# Designing a minibinder against a bacterial type I restriction endonuclease

Target sequence: MPLLNERDVETRIEEQLKNLEWIDNPSLPNRNVYKQNPKTEKQRKALGSKRPDYTLYRDNSDDPLIVIEAKRPNTNLSQALEQGNNYAKAINAPIVIATDGIFAKTFHTKIAETTFS

Starting binder sequence: QEEEEESFSEIFILIYYKYRAMLKKAENEEELEEAAEEALEEAEENGESSEEVIALLIELFKNYVTFSALLKVLRRLRRLR

Folding the sequences together gives this model.
Amino acid sequence: MPLLNERDVETRIEEQLKNLEWIDNPSLPNRNVYKQNPKTEKQRKALGSKRPDYTLYRDNSDDPLIVIEAKRPNTNLSQALEQGNNYAKAINAPIVIATDGIFAKTFHTKIAETTFS
Amino acid sequence: QEEEEESFSEIFILIYYKYRAMLKKAENEEELEEAAEEALEEAEENGESSEEVIALLIELFKNYVTFSALLKVLRRLRRLR
Repeated sequence: MPLLNERDVETRIEEQLKNLEWIDNPSLPNRNVYKQNPKTEKQRKALGSKRPDYTLYRDNSDDPLIVIEAKRPNTNLSQALEQGNNYAKAINAPIVIATDGIFAKTFHTKIAETTFS
Repeated sequence: QEEEEESFSEIFILIYYKYRAMLKKAENEEELEEAAEEALEEAEENGESSEEVIALLIELFKNYVTFSALLKVLRRLRRLR
């Protein structure tokens, strides 16, 4: 039996998002966190059958800012980052985060890595 | 669209290397947050575009970091035009 499952990681992620005033309440007009399905029909179609764990938006915007992929502890975050990068590129989100709720790796989808290497 | 990679300004690159060295030496989460906030503030004072500010933050945090530290710094980007 694993000590933590992906649901426990998702709870940890969502608590941290809420503590930093990210809004996933569907009753609020300024909601900017979406789980599994991104905000717009165009974005959902661009992803096809793919479902990013979280899509975060700039304030009062349909423009995605961050895709988050959640993984269980002791999982290779580099693979999750690559998966999240593919999702983020499909919907034009500039930032990818892969996390187990404690540690994270991040990547910028629009800037080539060679610019800074 | 088949856009080429955009180059960064000379000032932006100098800011990047200044803070990259500091972040590599950071011993705790608080030092990482402070260095990233200073880099972001300096980039904004130099009139860098929102794309360049985002790129700076991500390159500074490219290595392993805590999720909480990353979210705290990225929260500023919600309002960045």

All structures and effects on binding described here are computed predictions, not experimental measurements.

## The binder's first and third helices

Trial 1 makes the swap Phe12Pro in binder helix 1, and predicted affinity is essentially unchanged. Phe12 rests against the target's Phe116, whereas proline makes no lasting contact. Binder Glu59 also loses touch with Phe116, and binder Val65 stops nestling against target Ala104. These contacts appear dispensable here, but the swap offers no gain, so the starting design remains the baseline.

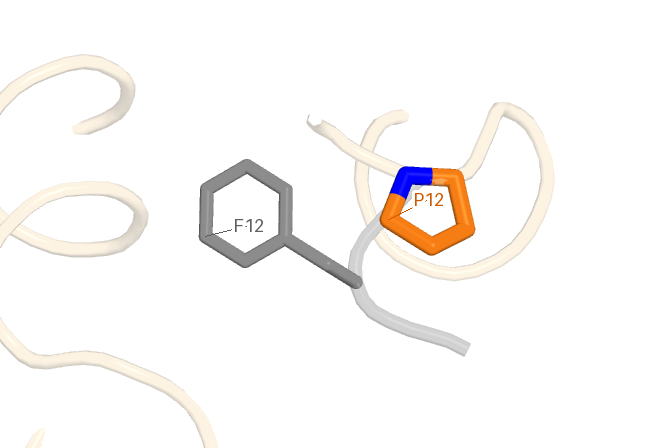
Phe12Pro, with the old binder laid onto the new pose, the old side chain in gray and the new in orange; target residues, blue in the close-ups, are too distant to be drawn here. Here and below, any dashes link polar atoms that lie close in one sampled model; only those that persist from model to model count as bonds in the text.

Trial 2 tests Ala55Met in helix 3, with little effect on predicted affinity. Alanine touches target Ile111, and the longer methionine reaches His108 as well. There is evidently room for a larger side chain, but filling it brings no clear benefit, and Ala55 stays.

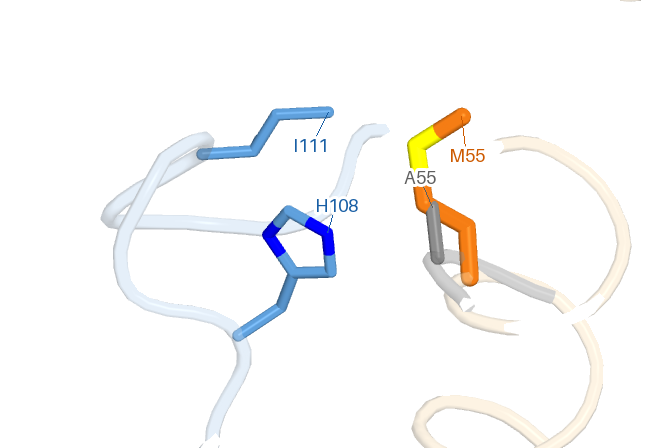
Ala55Met with target His108 and Ile111.

## Helix 4 and the binder's tail

Trial 3 combines Glu59Lys/Phe67Asn, and predicted affinity decreases sharply. In the baseline, Glu59 in helix 3 lies against target Phe116. Phe67 in helix 4 occupies a pocket lined by target Ile13, Gln16, Ile68, Ile97, Thr99, Gly101 and Ala104, and its backbone hydrogen-bonds to that of Ile102. The variant cannot be placed reliably on the target. A polar amide in this largely nonpolar pocket is a plausible cause, although the charge reversal at 59 may contribute. Both swaps are discarded.

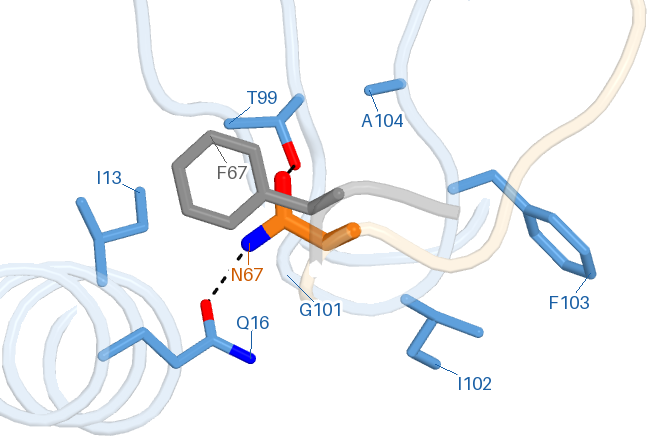
Phe67Asn with target Ile13, Gln16, Thr99 and Gly101 through Ala104.

In trial 4, Leu74Phe in helix 4 increases predicted affinity. Leucine sits on the target's strand residues Ile66, Ile95 and Ile97. Phenylalanine keeps these partners and extends to Thr106, while binder Ala55 and Val65 lose their side-chain contacts with target Ile111 and Ala104. The broad ring may cover this hydrophobic surface more fully. Phe74 enters the baseline.

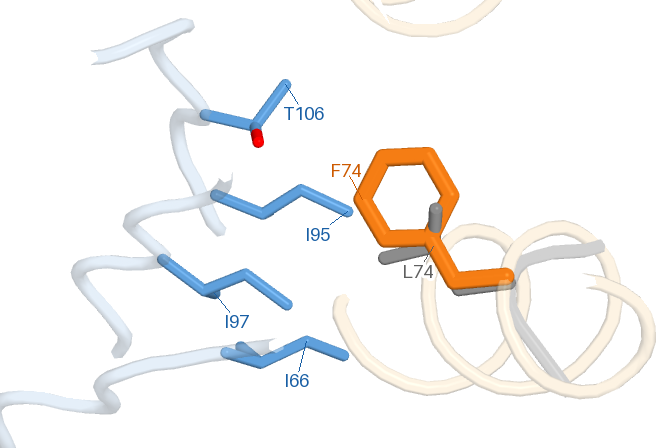
Leu74Phe with target Ile66, Ile95, Ile97 and Thr106.

Trial 5 introduces Phe74Val/Arg78Lys, both in helix 4, and predicted affinity holds roughly steady. Valine retains only target Ile66 from the ring's partners. Lysine, like arginine, lies against target Trp22 and Asp59 and keeps a backbone hydrogen bond to Asp59, but it lacks arginine's salt bridge to that residue and its hydrogen bond to the Glu21 backbone. Elsewhere, binder Phe67 gains side-chain contact with target Ile102, and binder Leu77 loses a backbone hydrogen bond to target Arg58.

The contacts do not explain why so much can be lost at so little cost, and they caution against treating bulk at 74 as essential. The baseline keeps Phe74 and Arg78.

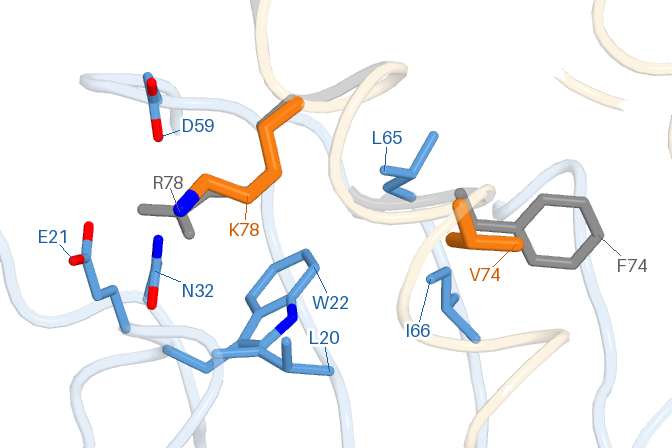
Phe74Val/Arg78Lys with target Leu20, Glu21, Trp22, Asn32, Asp59, Leu65 and Ile66.

Trial 6, Arg79Pro in the tail after helix 4, leaves predicted affinity about where it was. Both residues only graze target Asp59. Binder Arg75 picks up target Trp22, while binder Ile54 slips away from Pro94. Position 79 seems peripheral enough to accept even proline, and the swap is not retained.

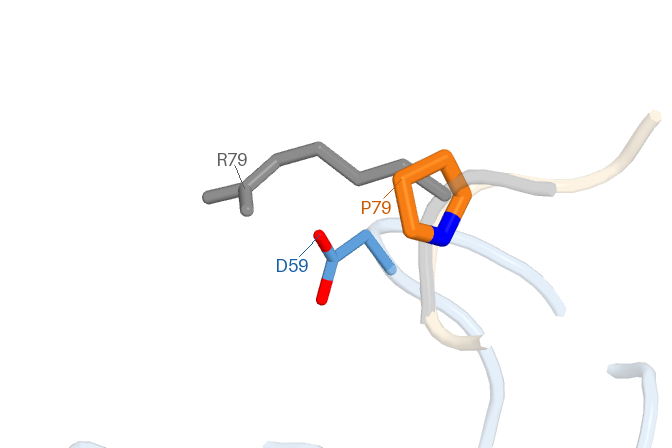
Arg79Pro with target Asp59.

Trial 7 places Leu77Glu in helix 4, and a large decrease in predicted affinity follows. Leucine lies against target Leu65 and makes the backbone hydrogen bond to Arg58. With glutamate, no dependable binding arrangement emerges. The likely difficulty is that a carboxylate must shed water to occupy a hydrophobic contact. The backbone bond is a weaker explanation, since trial 5 loses it without harm. Leu77 stays.

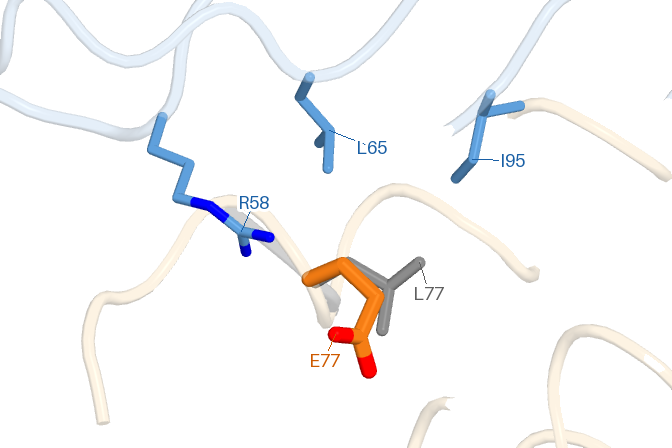
Leu77Glu with target Arg58, Leu65 and Ile95.

With Phe67Leu in trial 8, predicted affinity scarcely moves. Leucine no longer reaches target Ile68 or Ile97, but it keeps Ile13, Gln16, Thr99, Gly101 and Ala104, along with the backbone bond to Ile102. Binder Ser68 and Arg75 gain hydrogen bonds to target Gln16 and Leu20, respectively, while binder Leu71 loses contact with Gln16. The pocket apparently accepts a nonaromatic hydrophobic residue. With no advantage to leucine, the baseline keeps Phe67.

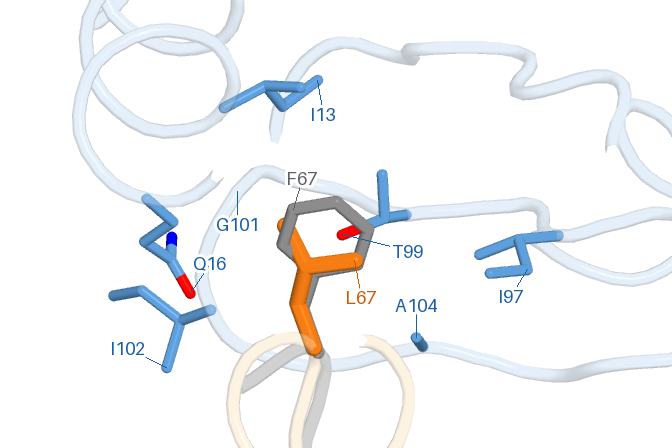
Phe67Leu with target Ile13, Gln16, Ile97, Thr99, Gly101, Ile102 and Ala104.

Trial 9 changes the binder's C-terminal residue, Arg81Gln, and predicted affinity stays level. Arginine only brushes target Arg58, and glutamine finds no regular partner. The backbone bond from binder Leu77 to Arg58 also disappears. The tip of the tail seems to contribute little, and the swap is set aside.

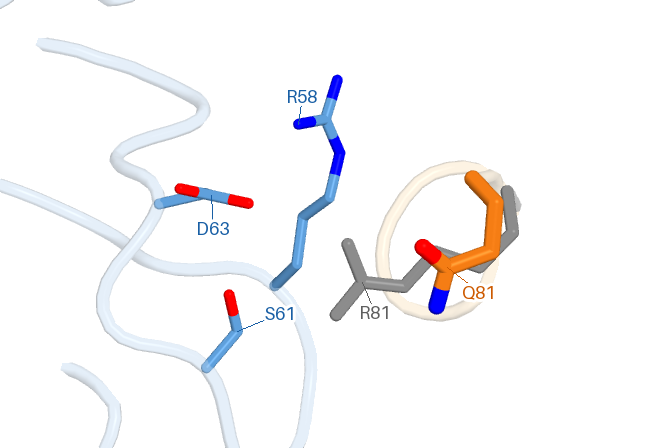
Arg81Gln with target Arg58, Ser61 and Asp63.

## Helix 3 and the target's C-terminal region

Predicted affinity increases with Ile58Val, the helix 3 swap of trial 10. Valine is one carbon smaller than isoleucine, yet touches the same target residues: Ile95, Thr106, Phe107 and His108. Binder Ala55 now meets His108, while Leu77 loses its backbone bond to target Arg58. The smaller side chain may let the helix settle more comfortably against the strand, though the contacts alone do not establish this. Val58 is carried forward.

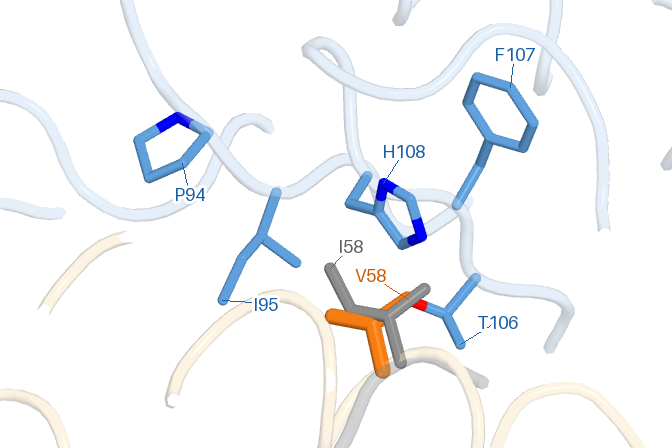
Ile58Val with target Pro94, Ile95, Thr106, Phe107 and His108.

Trial 11 pairs Tyr16Phe/Glu59Met, and predicted affinity increases. In helix 1, either ring at position 16 rests against target Phe116. In helix 3, Glu59 only skims target Thr114 and Phe116, whereas methionine settles against Ile111 and Phe116. Binder Ala55 and Val58 give up contacts with target His108 and Thr106, respectively.

Removing a hydroxyl and replacing a charge both make the surface around Phe116 less polar, which plausibly suits its aromatic ring. Neither swap is tested alone, so the credit belongs to the pair, and both join the baseline.

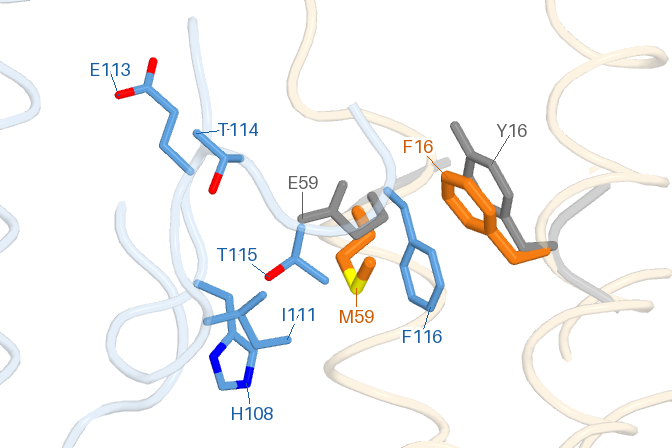
Tyr16Phe/Glu59Met with target His108, Ile111 and Glu113 through Phe116.

Trial 12 applies Ala55Met to this baseline, with no appreciable change in predicted affinity. Methionine turns alanine's glancing contacts with target His108 and Ile111 into firmer ones, and binder Phe8 gains contact with Thr115. As in trial 2, more contact here does not translate into a predicted gain. Alanine is kept.

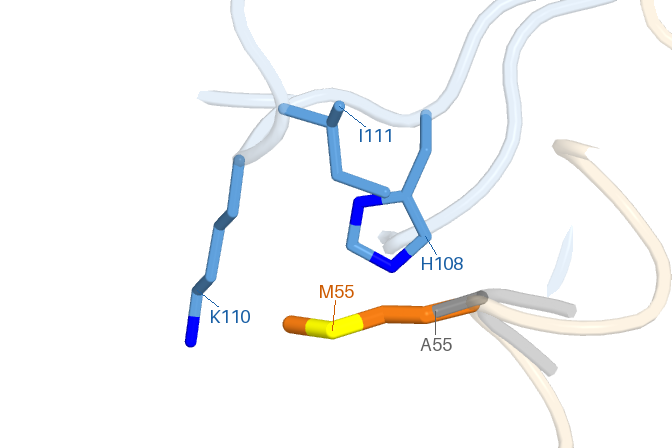
Ala55Met with target His108, Lys110 and Ile111.

## Helix 4 and the loop leading into it

Trial 13 returns to Phe67Leu, and predicted affinity is similar to that of the baseline. Leucine gives up side-chain contact with target Ile68, Ile97 and Ile102, but holds the rest of the pocket and the backbone bond to Ile102. Binder Ser68 again hydrogen-bonds to target Gln16 as Leu71 leaves it, and binder Val65 meets Phe103. These adjustments may offset the smaller side chain. Phe67 remains in place.

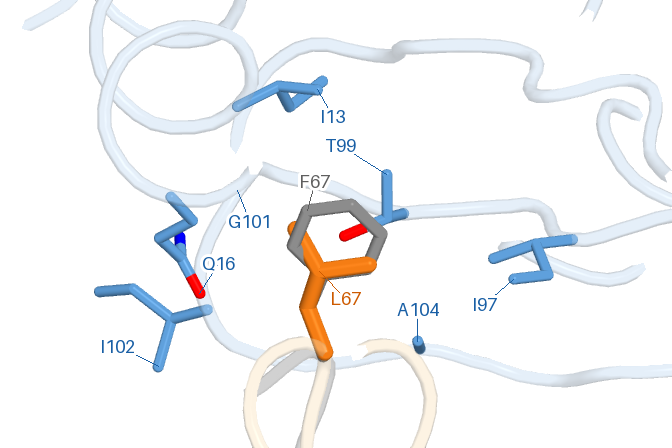
Phe67Leu with target Ile13, Gln16, Ile97, Thr99, Gly101, Ile102 and Ala104.

Trial 14 makes the adjacent swaps Leu77Tyr/Arg78Tyr, which decrease predicted affinity substantially. Tyr77 loses leucine's contact with target Leu65 and finds no stable replacement. Tyr78 touches target Trp22, Arg58, Asp59 and Leu65 and hydrogen-bonds to Asp59, but arginine's salt bridge and its bonds to the Glu21 and Asp59 backbones are gone. Contacts shift farther away too: binder Ile54 and Val58 lose target Pro94 and Ile95, although Ala55 and Val58 regain His108 and Thr106.

The two rings may fit poorly enough to disturb the wider interface. Loss of the salt bridge alone is an unlikely explanation, because the Lys78 variant also lacks it. Neither tyrosine can be singled out, and both are dropped.

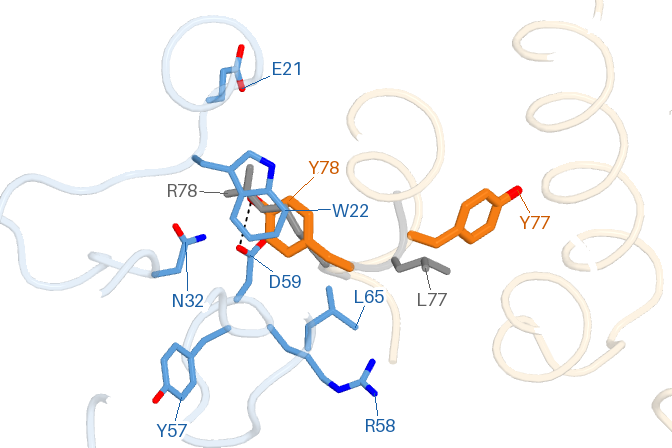
Leu77Tyr/Arg78Tyr with target Glu21, Trp22, Asn32, Tyr57, Arg58, Asp59 and Leu65.

In trial 15, Ile15Leu/Val65Thr brings an increase in predicted affinity. Neither residue at position 15, in helix 1, has a persistent target contact. In the loop before helix 4, threonine keeps valine's backbone hydrogen bond to target Ala104. Binder Phe8 gains contact with target Thr115, and binder Ile13 loses Phe116. These changes do not readily explain the gain. Leucine favors helices more than isoleucine does, and threonine may suit the loop, but both ideas are conjecture. The pair is adopted.

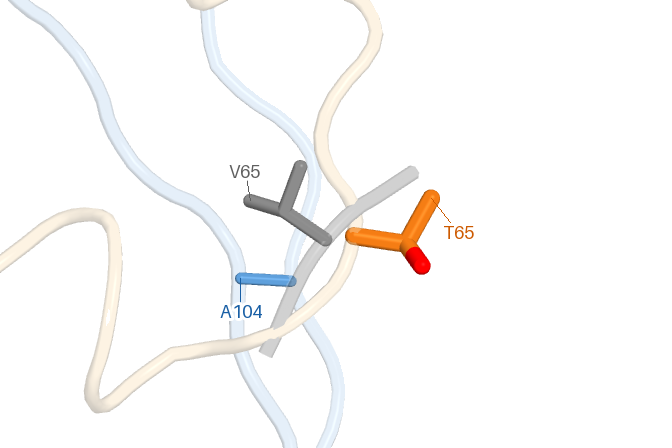
Val65Thr with target Ala104.

Trial 16 tests Phe67Ser/Leu77Glu, and predicted affinity decreases steeply. In the baseline, Phe67 fills the pocket between target Ile13 and Ala104, and Leu77 rests on target Leu65. The variant yields no trustworthy model of the complex. Serine would leave the pocket mostly empty, but Leu77Glu alone causes a large decrease in trial 7, so serine's share is unknown. Neither swap is kept.

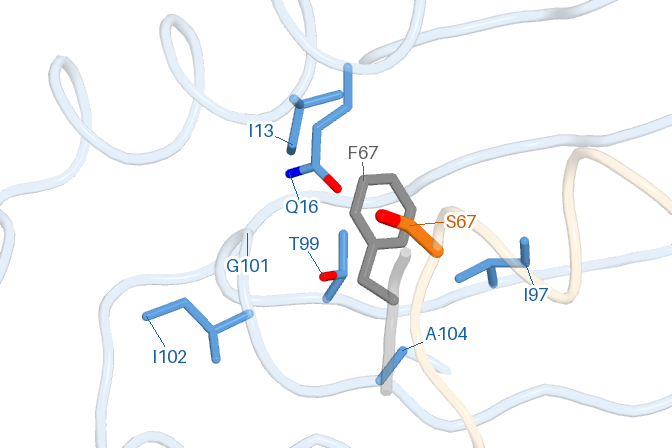
Phe67Ser, with the variant laid onto the earlier design's pose, beside target Ile13, Gln16, Ile97, Thr99, Gly101, Ile102 and Ala104.

## What the target favors

The best design is the baseline set in trial 15, carrying Ile15Leu/Tyr16Phe/Ile58Val/Glu59Met/Val65Thr/Leu74Phe. Its interface is modelled with confidence, and its predicted affinity is far higher than that of the starting binder.

Final binder sequence: QEEEEESFSEIFILLFYKYRAMLKKAENEEELEEAAEEALEEAEENGESSEEVIALLVMLFKNYTTFSALLKVFRRLRRLR

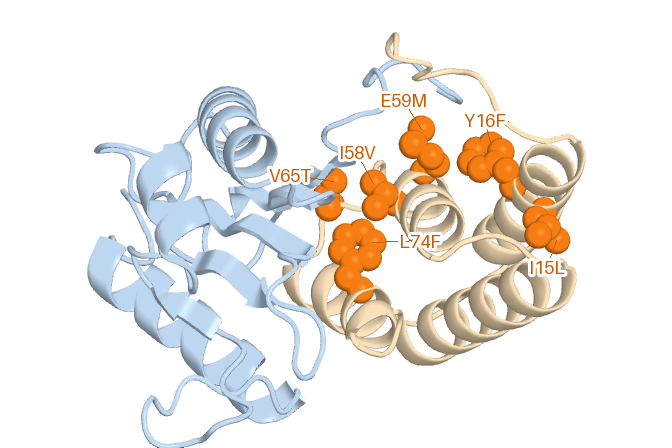
The final complex, with the target in pale blue, the binder in pale orange and side chains that differ from the start as orange spheres.

The predictions favor a hydrophobic face along binder helix 4. Position 67 takes phenylalanine or leucine in the pocket around target Ile13 and Ala104, and leucine at 77 suits target Leu65. At 74, phenylalanine outperforms leucine against target Ile95, Ile97 and Thr106, although valine is tolerated alongside Lys78. Binder Leu70 and Leu71, never varied, extend this face to target Thr106, Leu17 and Leu20. At its edge, binder Arg78 meets target Trp22 and Asp59, and backbone hydrogen bonds from positions 65 and 67 hold target Ala104 and Ile102.

On helix 3, the predictions prefer valine to isoleucine at 58, against target Ile95, Phe107 and His108. Around target Phe116, they favor the nonpolar pairing of binder Met59 and Phe16. Leu15 with Thr65 also helps, for reasons that remain unclear.

Extra bulk at binder position 55 and the swaps tried at 12, 79 and 81 offer no predicted gain. The predictions argue against glutamate at 77 and against paired tyrosines at 77 and 78. Small polar residues at 67 also look best avoided, though they are tested only in combination with other swaps.